The target is a pyridoxamine 5'-phosphate oxidase family protein from Catalimonadaceae.

Target sequence: MTGSLTDYQINTLLASQLVGRLGCGSQEELYVVPIIYAFDSPYLYSHTREGTKITLMRKHTKVCVQIDQIDNLANWRSVIVWGRFEELSGNEAESGLRLLKNRLYPLITSQYSQSLLDLKAEDMNRSSQTPEVLYRIRIERQSGRFEKS

Starting binder sequence: QEEEDELLEDIVDLVYNVIDLFYDDGEDDEDILRVAYIVLKQAFGIDASSLFKSVEDMIEFLEDYEDNQ

Backbone model:
Amino acid sequence: MTGSLTDYQINTLLASQLVGRLGCGSQEELYVVPIIYAFDSPYLYSHTREGTKITLMRKHTKVCVQIDQIDNLANWRSVIVWGRFEELSGNEAESGLRLLKNRLYPLITSQYSQSLLDLKAEDMNRSSQTPEVLYRIRIERQSGRFEKS
Amino acid sequence: QEEEDELLEDIVDLVYNVIDLFYDDGEDDEDILRVAYIVLKQAFGIDASSLFKSVEDMIEFLEDYEDNQ
């Protein structure tokens, strides 16, 4: 059976995945790149280092992100979201970083390192060693399809 | 060639993001590797356990890339 996902099913998929494929660029250049993201409706939060792709998104803020879960050719879900790039700073960047870390913490199995990591972002950011760019994509439209056998 | 350089850059970005998110927080190496394996599997369908056996391997990979820029 194939069909369209409801908005609830789309949001469930967005909340459950870790990697999306960001489409960005201009009339002369298009890029599709994998990103690690955290979903907090209506936003996808991510970070990146400085480079060509972030420079393009600053100039051309219309973007899309494709997210999927593919078990096999007969069992899959796929979502495209369309939205706008927004660069973050200050408290919003700190909140975005916390959302990203919180999204990935369930994959960490060490009890030694994780049982006390319910700290504020500013408490954890004792040194900013890397020039990371925190950004989000404000979702304006979404569409999803599926196949289930 | 240029397509291979773009793929390598994408892999480097994801490895860098995993290191940047967790290494300075004192996360256990096993947990950092687990996140990297999951992310690279989702992004590229690759088994990164053949590329990295340790966080030191990941760091060396990033350093080698930077040295060749």

All structures and effects on binding here are a model's best estimates, and none was measured.

## Design 1: positions 14 and 44

The starting binder, the first reference, received L to Y at position 14 and F to K at position 44. Both original residues lay against target P34, and L14 also met target I36. Predicted binding was impaired, and the binder could not be placed reliably. A bulkier residue and a charged one may have suited this nonpolar patch poorly. Neither was kept.

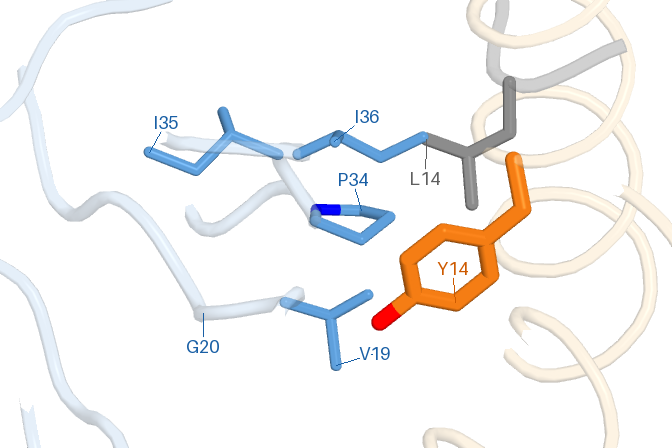
L to Y at position 14 near target P34 and I36, with the old side chain gray, the new one orange and target residues blue. Each close-up shows one of several predicted models, with close polar atoms joined by dashes; the description keeps to bonds found in a majority of the models.

## Design 2: positions 17 and 24

N to F at position 17 replaced a contact with target H47, and D to S at position 24 changed a loop residue that grazed target R126. In silico, the pair looked like a wash. F17 reached target I36, H47, L100 and L104, but binder L14 lost target P34 and binder L21 lost target H47, perhaps cancelling the gain. The reference stood.

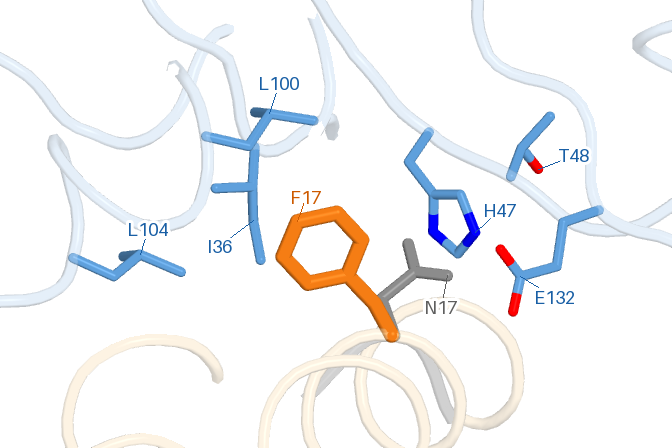
N to F at position 17, with target I36, H47, L100 and L104.

## Design 3: positions 16 and 21

The mutations in the first helix were Y to N at position 16 and L to I at position 21. Y16 had rested on target R49, T130 and E132, and L21 on target H47 and K101. The variant outperformed the reference in predicted binding and replaced it.

In a shifted pose, I21 met target L97, K101 and L104, while N16 retained only target R49. Binder N17 gained a hydrogen bond to the target H47 backbone, and the salt bridge to target R49 passed from binder D13 to D20. The helix may have seated better, though neither mutation was tested alone.

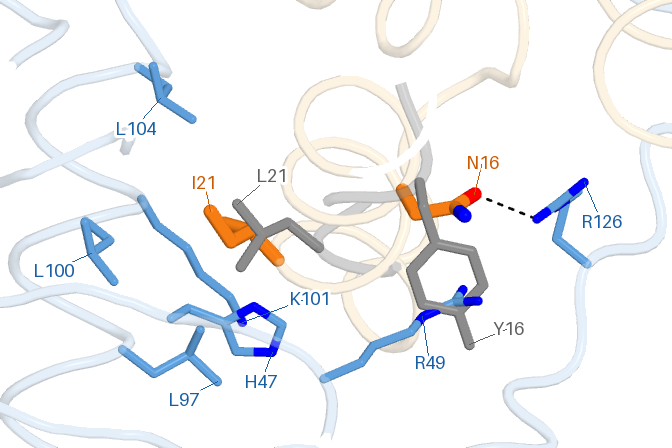
L to I at position 21 and Y to N at position 16 near target R49, L97, K101 and L104, with the old binder laid onto the new pose.

## Design 4: positions 20 and 30

This design combined D to T at position 20 with E to M at position 30. D20 had bridged to target R49 and touched H47 and the like-charged E132, while E30 had no lasting contact. Predicted binding strength seemed lower than for the reference. The pose moved, T20 only brushed target H47 and E132, and M30 found no partner. Losing the salt bridge probably outweighed any relief from repulsion. Both were dropped.

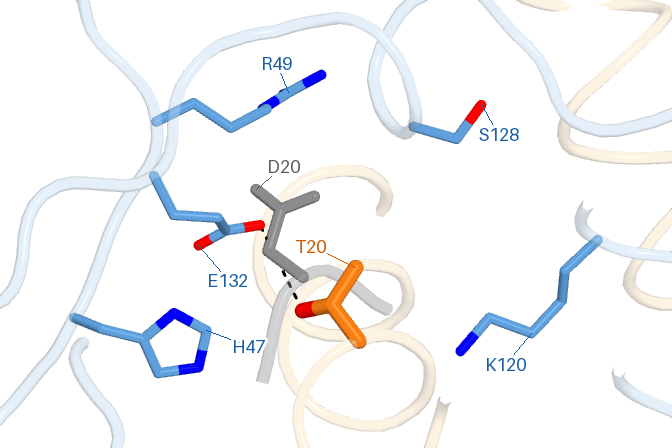
D to T at position 20, with target H47, R49 and E132.

## Design 5: positions 13 and 25

The binder was changed by D to P at position 13, which skimmed target K53, and D to N at position 25, which formed a salt bridge with target K101. A large impairment in predicted binding followed, with no dependable pose. Proline lacks the backbone NH needed within a helix and may have distorted it, while asparagine removed the bridging charge. The reference stayed.

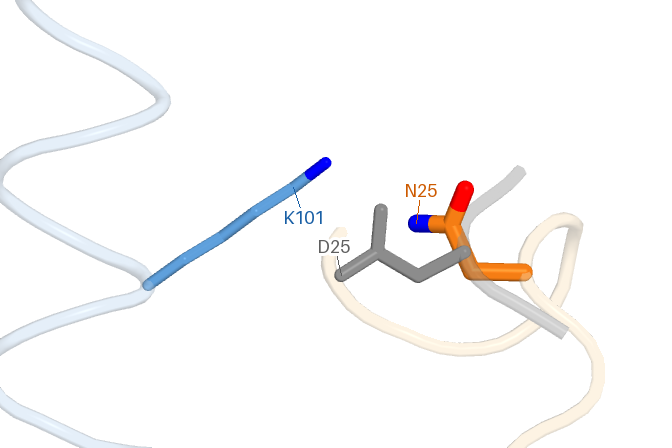
D to N at position 25 near target K101, with the variant laid onto the earlier pose.

## Design 6: positions 34 and 62

R to D at position 34 and L to I at position 62 altered residues with no consistent target contact in the reference. Computationally, this looked like a downgrade and was discarded. D34 remained unpaired and I62 grazed target R126. The shifted pose separated binder V35 from target L104 but added hydrogen bonds elsewhere, so the contacts offered no clear explanation.

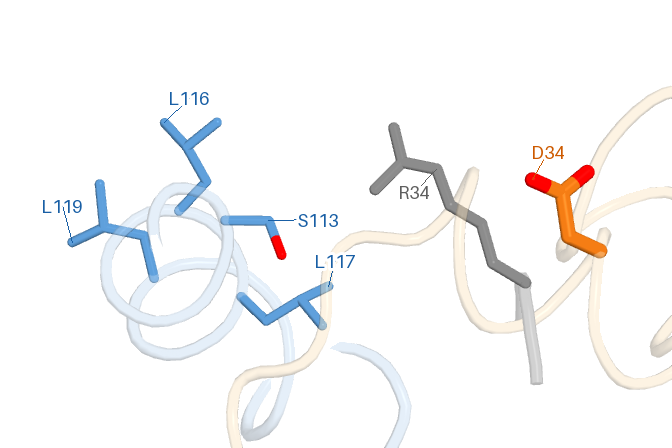
R to D at position 34, with target S113, L116, L117 and L119.

## Design 7: position 43

A to G at position 43 altered a second-helix residue that touched target V19 and made a backbone hydrogen bond to target R21. The variant underperformed the reference in predicted binding, and its placement was uncertain. Glycine removed the methyl group and probably loosened the helix presenting that bond. Alanine was retained.

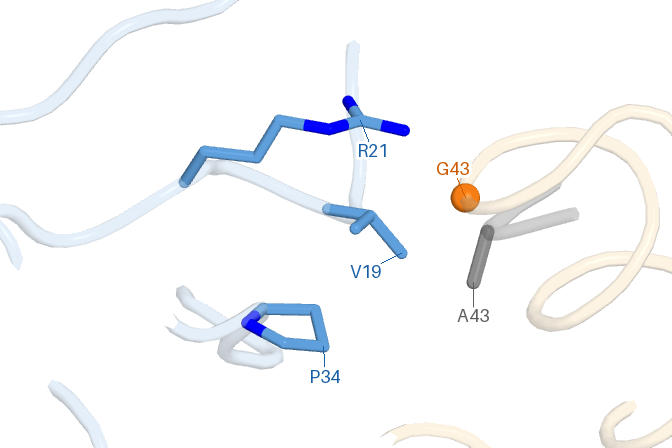
A to G at position 43, with target V19, R21 and P34.

## Design 8: positions 29 and 63

Here the mutations were D to P at position 29, which touched target A121, and E to D at position 63, which had no steady partner. Predicted binding seemed stronger, and this became the reference.

With the pose shifted, P29 met target K120 and D63 formed a salt bridge with target R126. Binder D25 gained a hydrogen bond to target Y105, and binder D31 bonded to target S110. Proline is well tolerated at the start of a helix and may have steadied the second one, but its contribution was not isolated.

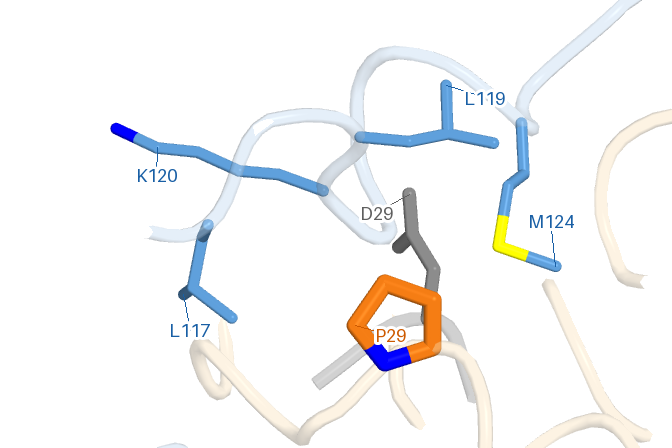
D to P at position 29 near target L119, K120 and M124, with the old binder laid onto the new pose.

## Design 9: positions 23 and 42

This design carried Y to K at position 23 and Q to E at position 42. Y23 had touched target N125, and Q42 had hydrogen-bonded to target Q17, L18, V19 and R21. Predicted binding was enhanced, and both were carried forward.

K23 formed a salt bridge with target E132, and binder N16 gained a hydrogen bond to target R126. E42 kept only a contact with target V19. The lysine seemed the likelier contributor, since it placed a positive charge by an acidic site that binder D20 also approached.

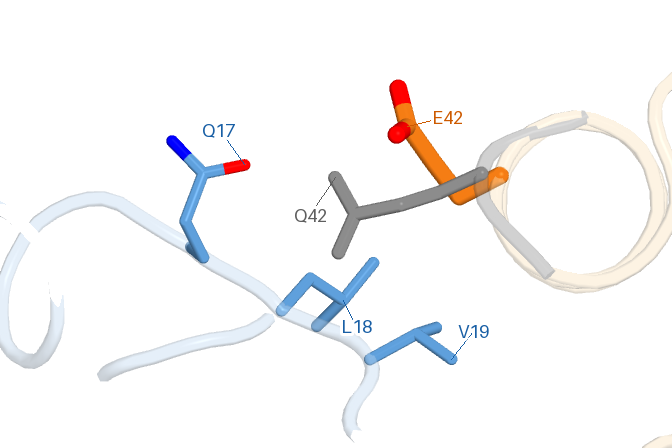
Q to E at position 42, with target Q17, L18 and V19.

## Design 10: position 27

E to V at position 27 changed a loop residue that had only brushed target Y105 and I108. In silico it looked like an upgrade, and it became the reference. V27 settled against both residues, and binder E42 regained the backbone bond to target R21. A compact hydrophobic side chain apparently suited this surface better than a carboxylate.

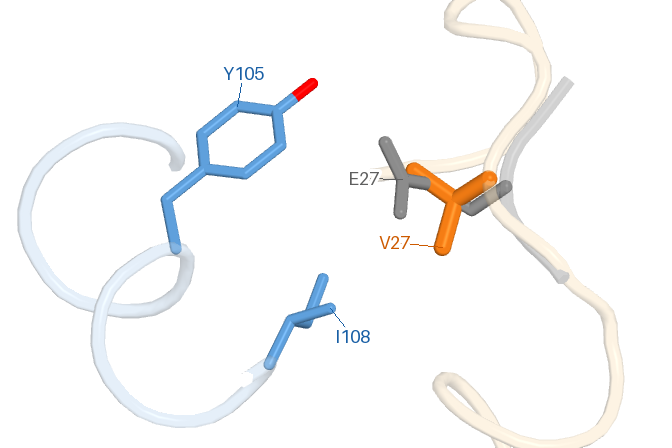
E to V at position 27, with target Y105 and I108.

## Design 11: positions 22 and 62

F to L at position 22 came with L to F at position 62. F22 had covered target L104, Y105 and I108, and L62 had touched target R126. Predicted binding fell far short of the reference, and the pair was rejected. L22 lost target I108, F62 had no stable contact, and binder E42 let go of target V19 and R21. The ring at position 62 may have disturbed the binder's own packing, though the mutations were not separated.

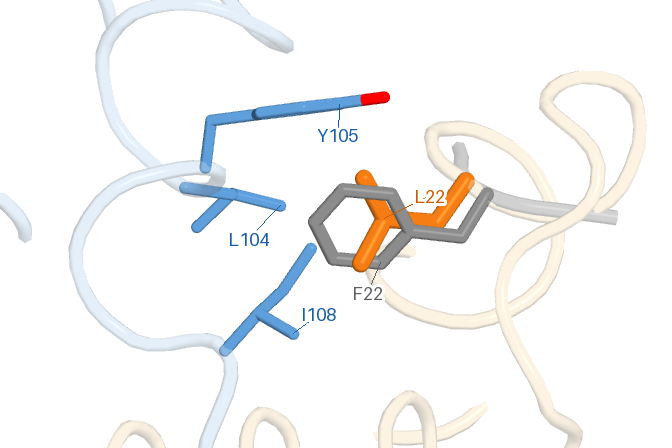
F to L at position 22, with target L104, Y105 and I108.

## Design 12: positions 25 and 27

The loop received D to N at position 25 and V to M at position 27. D25 had bridged to target K101 and bonded to Y105, while V27 lay on target Y105 and I108. Predicted binding seemed weaker than for the reference. N25 held target K101 by a hydrogen bond instead of a salt bridge, and positions 22, 25 and 27 all lost target Y105. Both losses plausibly mattered, and neither mutation was kept.

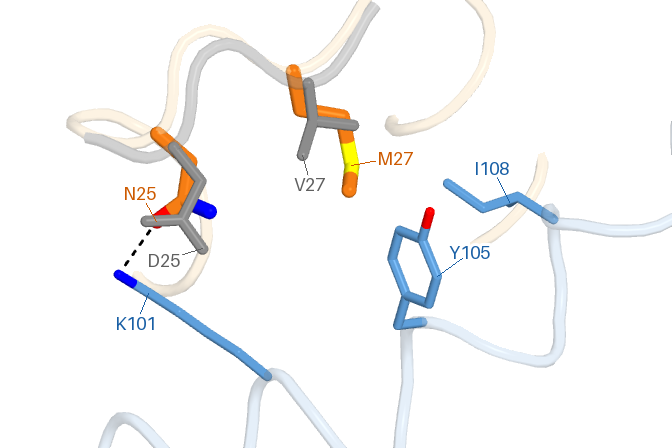
D to N at position 25 and V to M at position 27, with target K101, Y105 and I108.

## Design 13: positions 9 and 43

E to Q at position 9 neutralized a salt-bridge partner of target K53, and A to N at position 43 enlarged the residue whose backbone bonded to target R21. Predicted binding was impaired, so the reference stood. Q9 lost its hold. N43 kept its bond and touched target V19 and P34, but binder E42 lost target R21 and binder F44 lost target P34. Asparagine may have crowded these neighbours and, like glycine, favors helices less than alanine does.

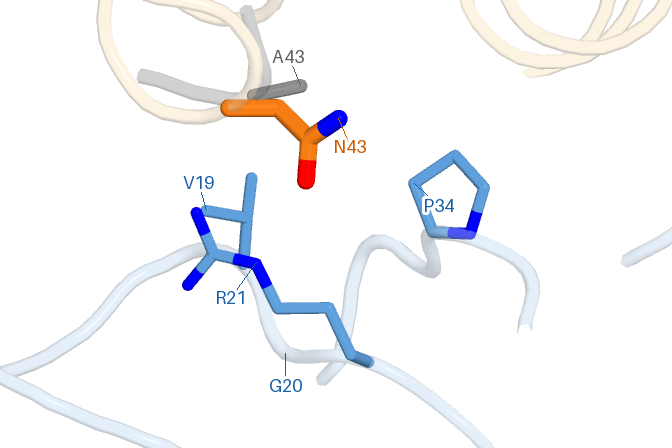
A to N at position 43, with target V19, R21 and P34.

## Design 14: positions 10 and 59

The mutations were D to N at position 10 and I to F at position 59. D10 had touched target P34 and bridged to K53, and I59 had met target D123 and M124. By computation this was a wash, and it was not adopted. N10 kept target P34 and F59 kept target M124, although binder I19 and P29 lost the latter. The missing salt bridge may have mattered little because binder E9 could also pair with target K53.

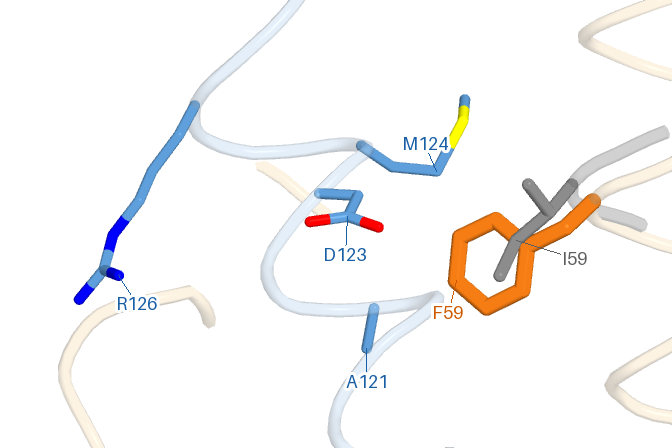
I to F at position 59, with target D123, M124 and R126.

## Design 15: positions 30 and 66

E to F at position 30 accompanied E to I at position 66. E30 had no regular partner, whereas E66 bridged to target R49 and R126 and touched S128. The variant greatly underperformed the reference in predicted binding and was dropped. In a shifted pose, F30 reached target Y112 and L117, but I66 merely skimmed target D123 and R126. The new hydrophobic contacts probably could not repay the lost charge pairing.

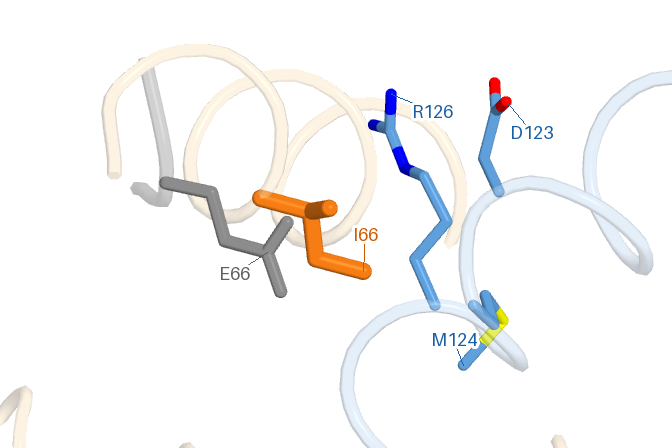
E to I at position 66 near target D123, M124 and R126, with the old binder laid onto the new pose.

## Design 16: positions 22 and 59

F to L at position 22 was now paired with I to L at position 59. F22 had lain on target L104, Y105 and I108, and I59 on target D123 and M124. Predicted binding seemed stronger, and both were kept.

L22 retained only target L104, which binder V35 also regained, and L59 retained target M124. The contacts did not explain the improvement well, although leucine's preference for helices may have helped. Since L22 was also in design 11, that setback more likely came from F62 or the combination.

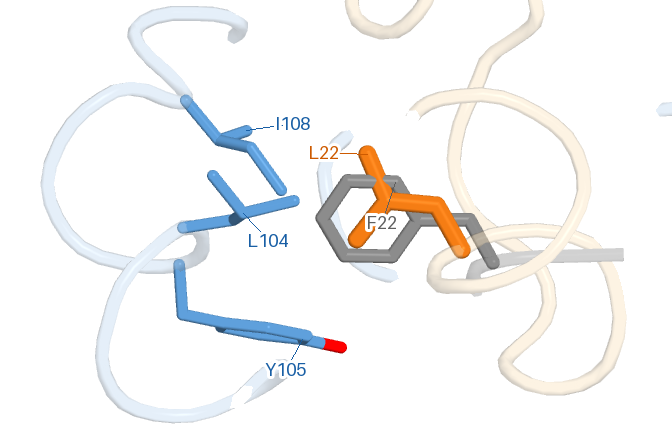
F to L at position 22, with target L104, Y105 and I108.

## Overall result

Design 16 was the best, with predicted binding far above the start and a confidently modelled interface. It accumulated the mutations of designs 3, 8, 9, 10 and 16.

Final binder sequence: QEEEDELLEDIVDLVNNVIDILKDDGVDPEDILRVAYIVLKEAFGIDASSLFKSVEDMLEFLDDYEDNQ

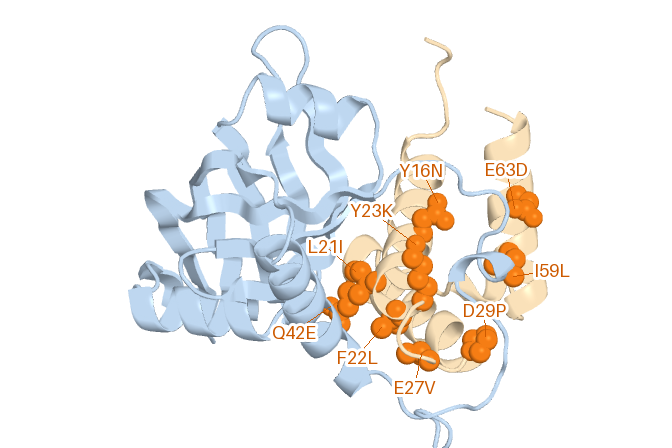
The final complex, with the target pale blue, the binder pale orange and side chains that differ from the start as orange spheres.

The predictions favored aliphatic side chains along the target's L97 to I108 stretch, supplied by binder I21, L22, V27, V35 and I38. Binder L14 and F44 covered target P34, while I19, I32, V55 and L59 gathered around target M124. Binder A43 held target R21 through its backbone, and N17 hydrogen-bonded to target H47.

Around these contacts, the predictions favored complementary charges: binder E9 for target K53, D20 for R49, D25 for K101 and K23 for E132. Keeping binder E66 acidic also looked prudent, although its bridges were not evident in the final model.

They argued against neutralizing positions 20, 25 or 66, placing proline within the first helix, replacing A43 with glycine or asparagine, or substituting L62. Most of these cautions came from paired mutations and remain inferences. Added aromatic contacts at positions 17 and 30 brought no predicted gain in the designs that carried them.